The binder covers a patch on a DUF1273 family protein from Actinomycetes, made up of a helix end, the strand that follows it and neighboring loops. This surface offers hydrophobic side chains, exposed backbone groups and a few charges.

Target: MEHVPPWGRVACTGHRPQHLPTGSQQWLFGEFIRIAVRLREEYGTTIALSGGAAGADLLWAEAAQEAGLTTWLYLPCPDLDARWTRPWRNRLAAAVDGAGRVVMLGTRYCVQLLHERNARLVADSEAVVAAHDPCHRSGGSLSTMRRAWDQHRPILRVDVRNRRTTFVTRRP

Starting binder, a nanobody (VHH): DVQLVESGGGLVQPGGSLRLSCAASESISRINLLAWYRQGPGEQRELVAVIASDGSTNYADSVKGRFTISRDNAKNMVYLLMSNLRPEDTAVYYCNRINTEPWGQGTQVTVSS

In silico complex, binder last:
């Protein structure tokens, strides 16, 4: 029997709500639950890491909690949600209350803290789930995917446009 | 709903110290982020310090090195130790969960000779 090394900690990167295809969030949530359960059962995953951003990050945190994983939130600052809609602000608050750990990088918004948050997500994880639209060729999620690639983290690709997951593991 | 009640404010001279207390009506051991805010006369409420459940802390630049936030989960208390106080630290200080309503009445800190 071939053993895959355990991926105890798995982070997410992905799009903000405005860059997710219309109607895809419900599908993505269900897909994240399926992935989180498989990671728990087959890859030894116990902890899901999330950057707490509206969209994919929070969907991942919510799905991971549903799947029985402990969540760790990496927040750049306490007021990251200042310009969000009320439903997304409420979802962040609930994710914070449900997390096993919260890492707060700073006290005021600045772009450097977003970069530091993304770097910490990759550094603290063994694998990354990337929820992206292949046609969207720029943004923070691509930068985080590149960090993961450069640090030899396996990337599980969730194509939100075509609704397809490539469960790709890289050799240890 | 967790009720958070601030106390320990007062009049203090510049350079002095003061310790604020925040008593919770229920267990805080499951509350990940607790914070002190302050609101000066005619100003917006601002975050001063935050403490996570794992004990990690962050501070606003204006108070870094002078203020210390701590929590005692066994006693359901959050504290703010303020040292080397300045007139610009004069404000009503509030204890709360991050970005959560409602706010308590706060405790007044006045730094003046």
């Amino acid at each position: 029997m071939e053993h895959v090394p355990p991926w105890g900690r798995v982070a997410c990167t992905g799009h903000r709500p405005q860059h997710l295809p219309t109607g895809s969030q419900q599908w993505l949530f269900g897909e994240f639950i399926r992935i989180a359960v498989r990671l728990r059962e087959e890859y030894g995953t116990t902890i899901a890491l999330s950057g707490g951003a509206a969209g994919a990050d929070l969907l991942w945190a919510e799905a991971a909690q549903e799947a029985g994983l402990t969540t760790w939130l990496y927040l750049p600052c306490p007021d990251l949600d200042a310009r969000w809609t009320r439903p997304w602000r409420n979802r962040l608050a609930a994710a914070v209350d449900g997390a096993g750990r919260v890492v707060m990088l700073g006290t005021r918004y600045c772009v450097q803290l977003l970069h530091e948050r993304n770097a910490r997500l990759v550094a603290d994880s063994e694998a990354v789930v990337a929820a992206h639209d292949p046609c969207h060729r720029s943004g923070g999620s691509l930068s985080t995917m590149r960090r993961a690639w450069d640090q030899h983290r396996p990337i599980l690709r969730v194509d939100v446009r075509n609704r397809r997951t490539t469960f790709v593991t890289r050799r240890p | 709903d967790v009720q958070l009640v601030e106390s320990g404010g007062g009049l203090v001279q510049p350079g002095g110290s003061l310790r604020l207390s925040c008593a919770a009506s229920e267990s805080i051991s499951r509350i990940n982020l607790l914070a002190w805010y302050r609101q000066g006369p005619g100003e917006q409420r601002e975050l001063v310090a935050v403490i996570a459940s794992d004990g990690s802390t962050n501070y606003a630049d204006s108070v870094k090195g002078r203020f210390t936030i701590s929590r005692d989960n066994a006693k359901n208390m959050v504290y703010l130790l303020m040292s080397n106080l300045r007139p610009e630290d004069t404000a009503v200080y509030y204890c709360n969960r991050i970005n959560t309503e409602p706010w308590g009445q706060g405790t007044q800190v006045t730094v003046s000779s």

All structures and verdicts here come from computation, and none from experiment. Residues are numbered sequentially along each chain, not by an antibody scheme. Every substitution is in the binder, and each variant is compared with the template, the best design so far.

## Variant 1: R97K

Binder R97, in CDR3, forms a salt bridge with target D97. Substituting lysine is predicted to be neutral, and the template keeps arginine. Lysine preserves the bridge, and a backbone hydrogen bond appears between binder Y59 and target T107. Either positive side chain seems to serve.

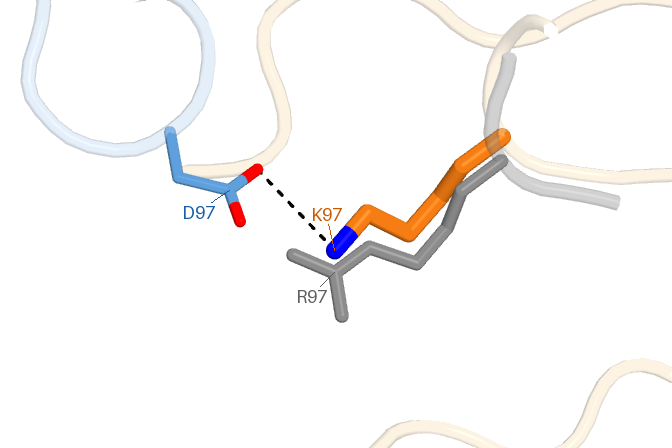
R97K beside target D97, with the old side chain gray, the new one orange and target residues blue, as in all close-ups. Only one of the repeated predictions is pictured each time, with dashes for its possible hydrogen bonds; the text follows the consensus of the predictions, so the two can differ.

## Variant 2: L33V

In CDR1, L33 lies against target V96, V102 and M104. Valine ranks better and enters the template. It gives up V96, but CDR2 gains contacts: A52 meets target V102, S53 hydrogen-bonds to that residue's backbone, and D54 rests against target R101. The shorter side chain may let CDR2 settle closer to the strand.

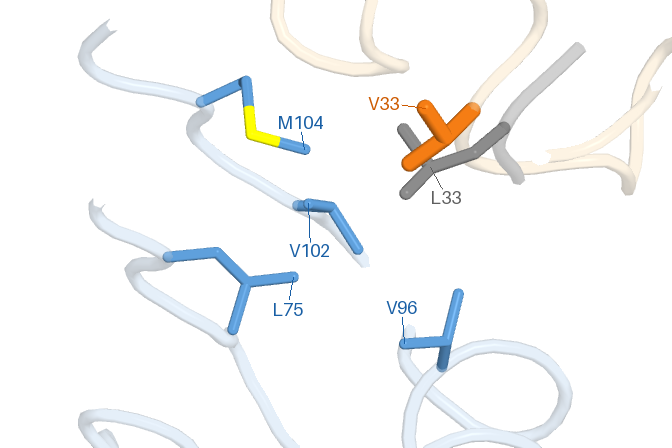
L33V with target L75, V96, V102 and M104.

## Variant 3: S56E

S56, in CDR2, only grazes target M104. Glutamate is computed to be unfavorable. It stays at the margin, and although binder N99 gains a hydrogen bond to target D81, binder D54 loses its backbone hydrogen bond and packing with target V102. A longer, charged side chain may unsettle the loop.

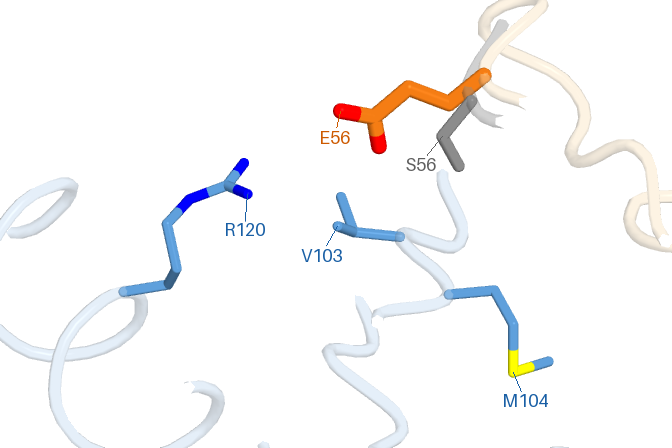
S56E with target V103, M104 and R120.

## Variant 4: A52N

A52, in CDR2, sits against target V102. The asparagine variant is inferior by the score. N52 merely brushes target R101 and V102, while binder S53 and D54 lose their hydrogen bonds to V102 and D54 stops leaning on R101. There is probably too little room for a larger, polar group.

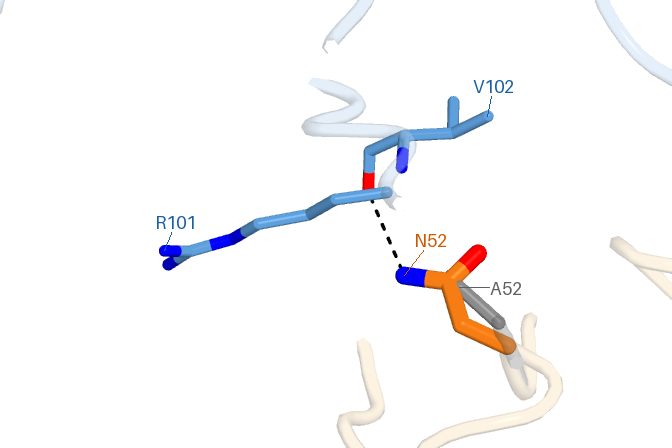
A52N with target R101 and V102, the old binder laid onto the new pose.

## Variant 5: S53F

The CDR2 residue S53 hydrogen-bonds to the backbone of target V102. Phenylalanine is predicted to be strongly deleterious. The complex cannot be modelled with confidence, so new contacts are unknown, but a bulky ring with no hydroxyl plausibly fits poorly so near the strand.

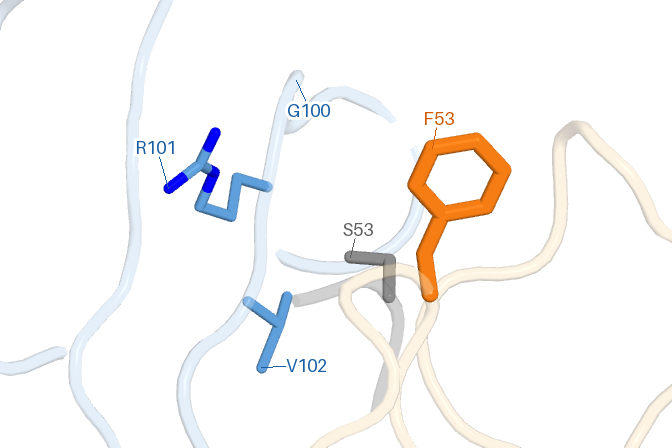
S53F with target G100, R101 and V102, the variant laid onto the earlier design's pose.

## Variant 6: N32K

N32, in CDR1, hydrogen-bonds to the backbone of target V96 and A99 and touches V102. Lysine ranks worse. It contacts V96 and V102 and bonds to the backbone of target D97 and A99, but binder D54 loses its hold on V102. The compact amide likely fits the helix end without displacing CDR2.

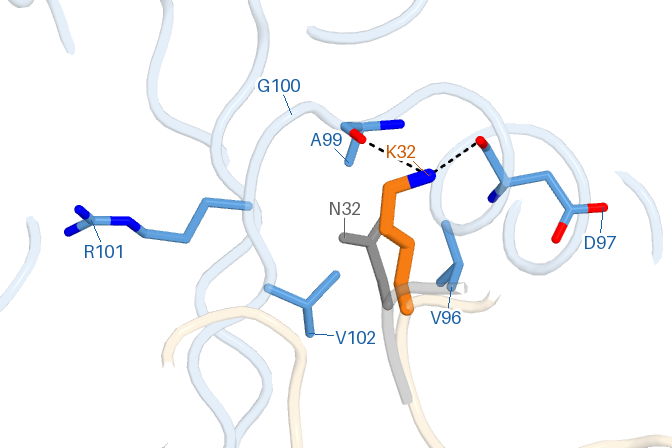
N32K with target V96, D97, A99, G100, R101 and V102.

## Variant 7: D54I

D54, in CDR2, lies along target R101, V102 and V103 and makes a backbone-to-backbone hydrogen bond with V102. Isoleucine is computed to be unfavorable. Only the R101 contact survives. A branched hydrophobic side chain may distort the loop, and it offers no negative charge to the arginine.

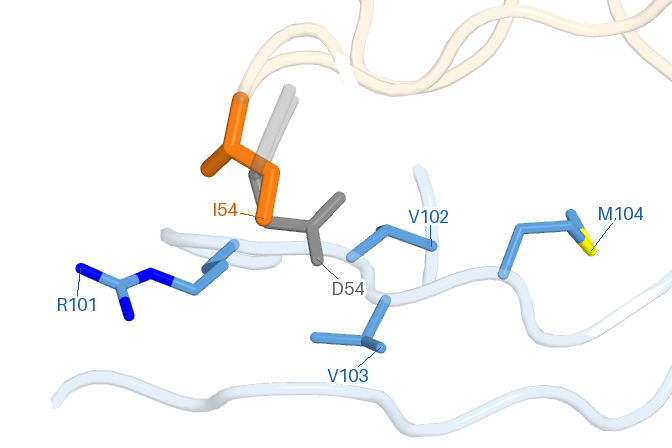
D54I with target R101, V102, V103 and M104.

## Variant 8: T100R

Binder T100, in CDR3, has no lasting contact with the target. With arginine, the variant is superior by the score and becomes the template. R100 reaches the helix, lying against target A93 and forming a salt bridge with target D97. Length and positive charge together probably explain the gain.

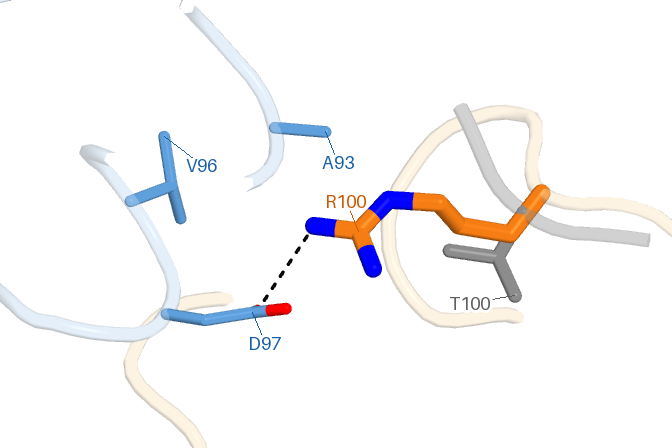
T100R with target A93, V96 and D97.

## Variant 9: S56E

In the template carrying L33V + T100R, S56 hydrogen-bonds to the backbone of target M104. Glutamate is predicted to be deleterious here too. It only skims target V103 and M104, and binder A52 and D54 lose contact with target V102. Both backgrounds suggest that glutamate disturbs how CDR2 meets the strand.

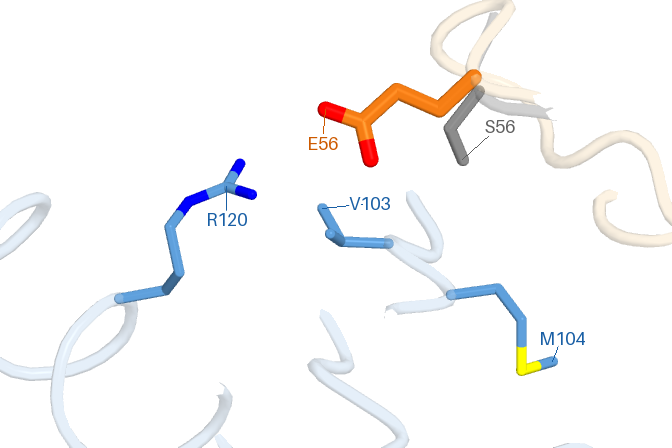
S56E with target V103, M104 and R120.

## Variant 10: N58V

N58, in CDR2, hydrogen-bonds to the backbone of target M104 and touches G106. The valine variant ranks worse. Valine contacts target M104, G106 and T107 but cannot make the side-chain hydrogen bond, and binder A52 and D54 come away from target V102. Hydrophobic contact appears a poor replacement for this polar anchor.

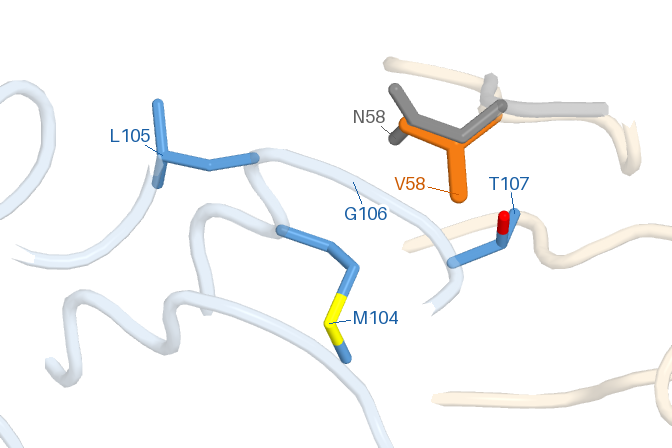
N58V with target M104, L105, G106 and T107.

## Variant 11: N32P

N32 links CDR1 to the backbone of target V96 and A99 and rests against V102. Proline is computed to be highly unfavorable, and no reliable binding arrangement emerges. Unlike asparagine or lysine, it cannot donate a hydrogen bond, and its ring may also reshape the loop.

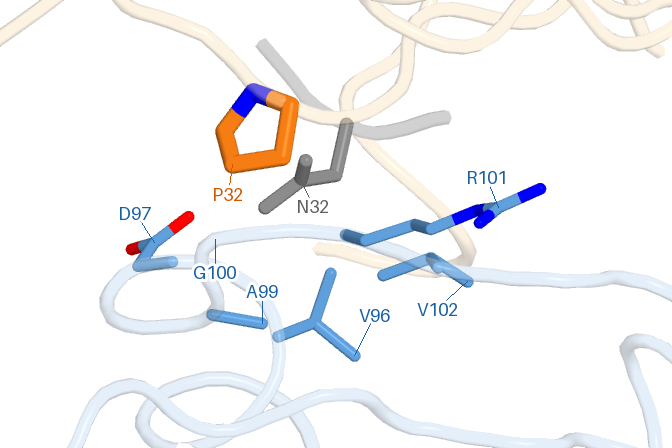
N32P with target V96, D97, A99, G100, R101 and V102.

## Variant 12: N58A

Alanine replaces the asparagine that bonds to the target M104 backbone and touches G106. The variant is far inferior by the score. A58 meets target G106 and T107, but contacts lapse between binder L47 and target T107, binder D54 and target V102, and binder I98 and target P78. Alanine lacks both the amide and valine's bulk, which may explain the larger penalty.

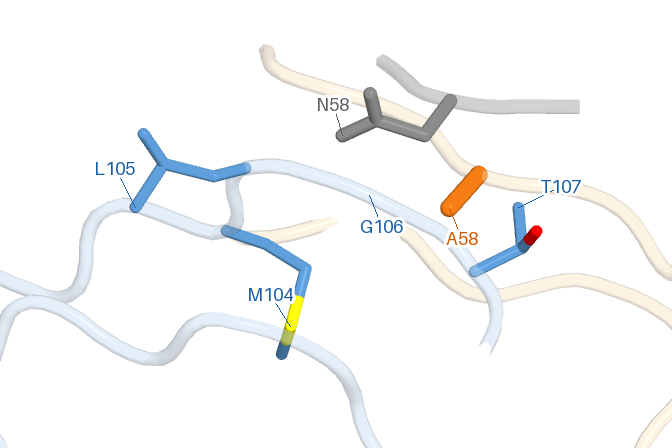
N58A with target M104, L105, G106 and T107.

## Variant 13: D54I

With R100 in the template, D54 still spans target R101 to V103 and pairs with the V102 backbone. Isoleucine again ranks worse. It touches only R101, while binder A52 leaves target V102 and binder S56 loses its bond to target M104. The disturbance seems to spread along CDR2.

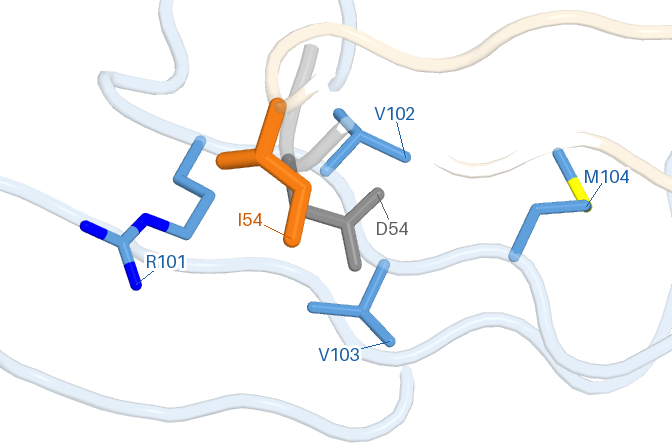
D54I with target R101, V102, V103 and M104.

## Variant 14: R100I

Binder R100 touches target A93 and pairs with target D97. Isoleucine is predicted to be strongly deleterious. Like the original threonine, it finds no stable partner. Binder D54 also loses packing with target V102, and binder S56 its bond to target M104. Short, uncharged side chains apparently cannot engage the helix from here.

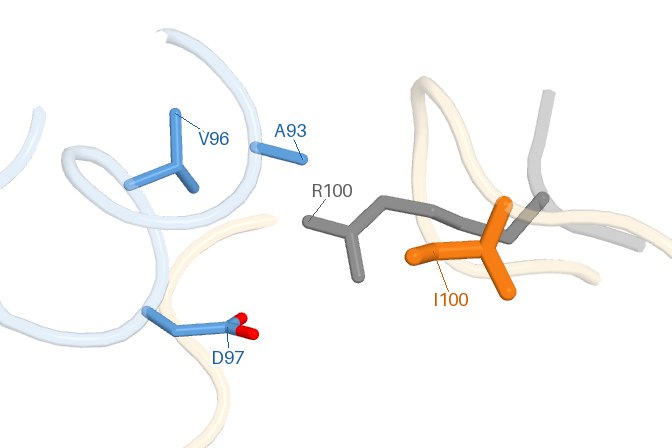
R100I with target A93, V96 and D97.

## Variant 15: D54N

Asparagine offers nearly the shape of D54, which runs along target R101 to V103, without its charge. The variant ranks far worse and yields no trustworthy model of the complex. Together with isoleucine, this suggests that negative charge near target R101 matters, though the contacts do not explain why asparagine fares worse than isoleucine.

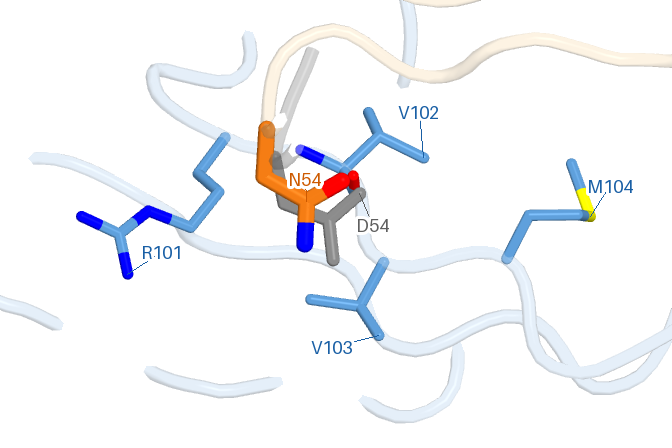
D54N with target R101, V102, V103 and M104.

## Variant 16: I98V

I98, in CDR3, rests against target P78. Valine is predicted to be beneficial and is carried forward. It keeps the same hydrophobic partner with a slightly smaller side chain, so the contacts leave the gain unexplained.

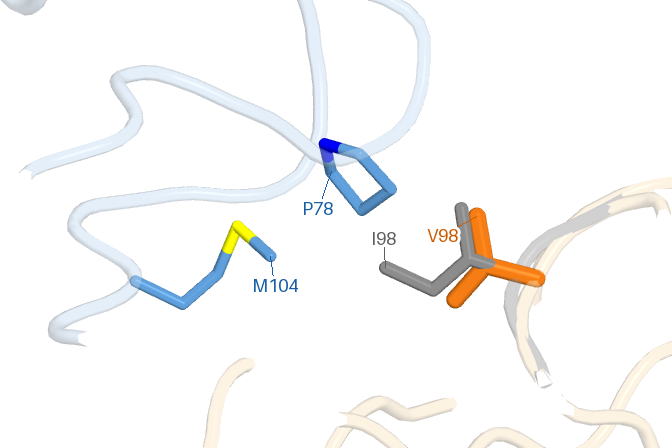
I98V with target P78 and M104.

## The resulting design

The best design overall carries L33V + I98V + T100R. It ranks far better than the start, and its interface is predicted with confidence.

Final binder: DVQLVESGGGLVQPGGSLRLSCAASESISRINVLAWYRQGPGEQRELVAVIASDGSTNYADSVKGRFTISRDNAKNMVYLLMSNLRPEDTAVYYCNRVNREPWGQGTQVTVSS

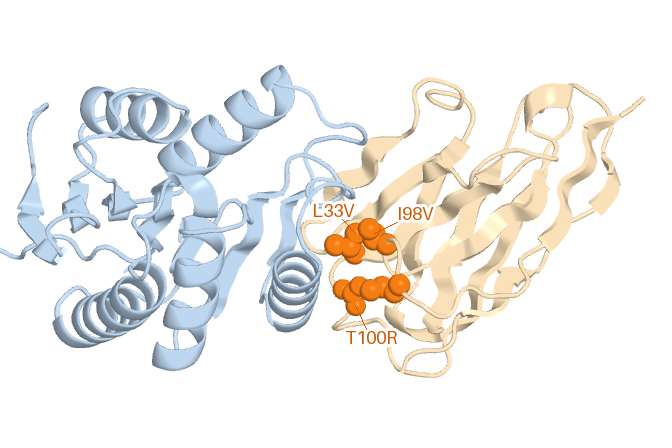
The whole final complex, with the target pale blue, the binder pale orange and side chains that differ from the start as orange spheres.

## What this target wants

The predictions favor a binder that follows the exposed backbone of the target strand with compact side chains. Binder S53 and D54 hydrogen-bond to target V102, and S56 and N58 to target M104, while A52 fits against V102 and N32 holds the helix end. Position 54 does best as aspartate, near target R101.

On the hydrophobic surface, valine is favored over leucine at binder 33, against target V102 and M104, and over isoleucine at binder 98, against target P78. Binder L47 and V50 also cover P78, but remain untested. Target D97 suits long, positive side chains: arginine at binder 100, and arginine or lysine at binder 97.

The models disfavor added bulk at binder 52 and 53, glutamate at 56, replacing asparagine at 32 or 58, and removing the charge at 54 or 100. Many of the lower-ranked variants loosen CDR2 from target V102, so the predictions favor keeping that pairing intact.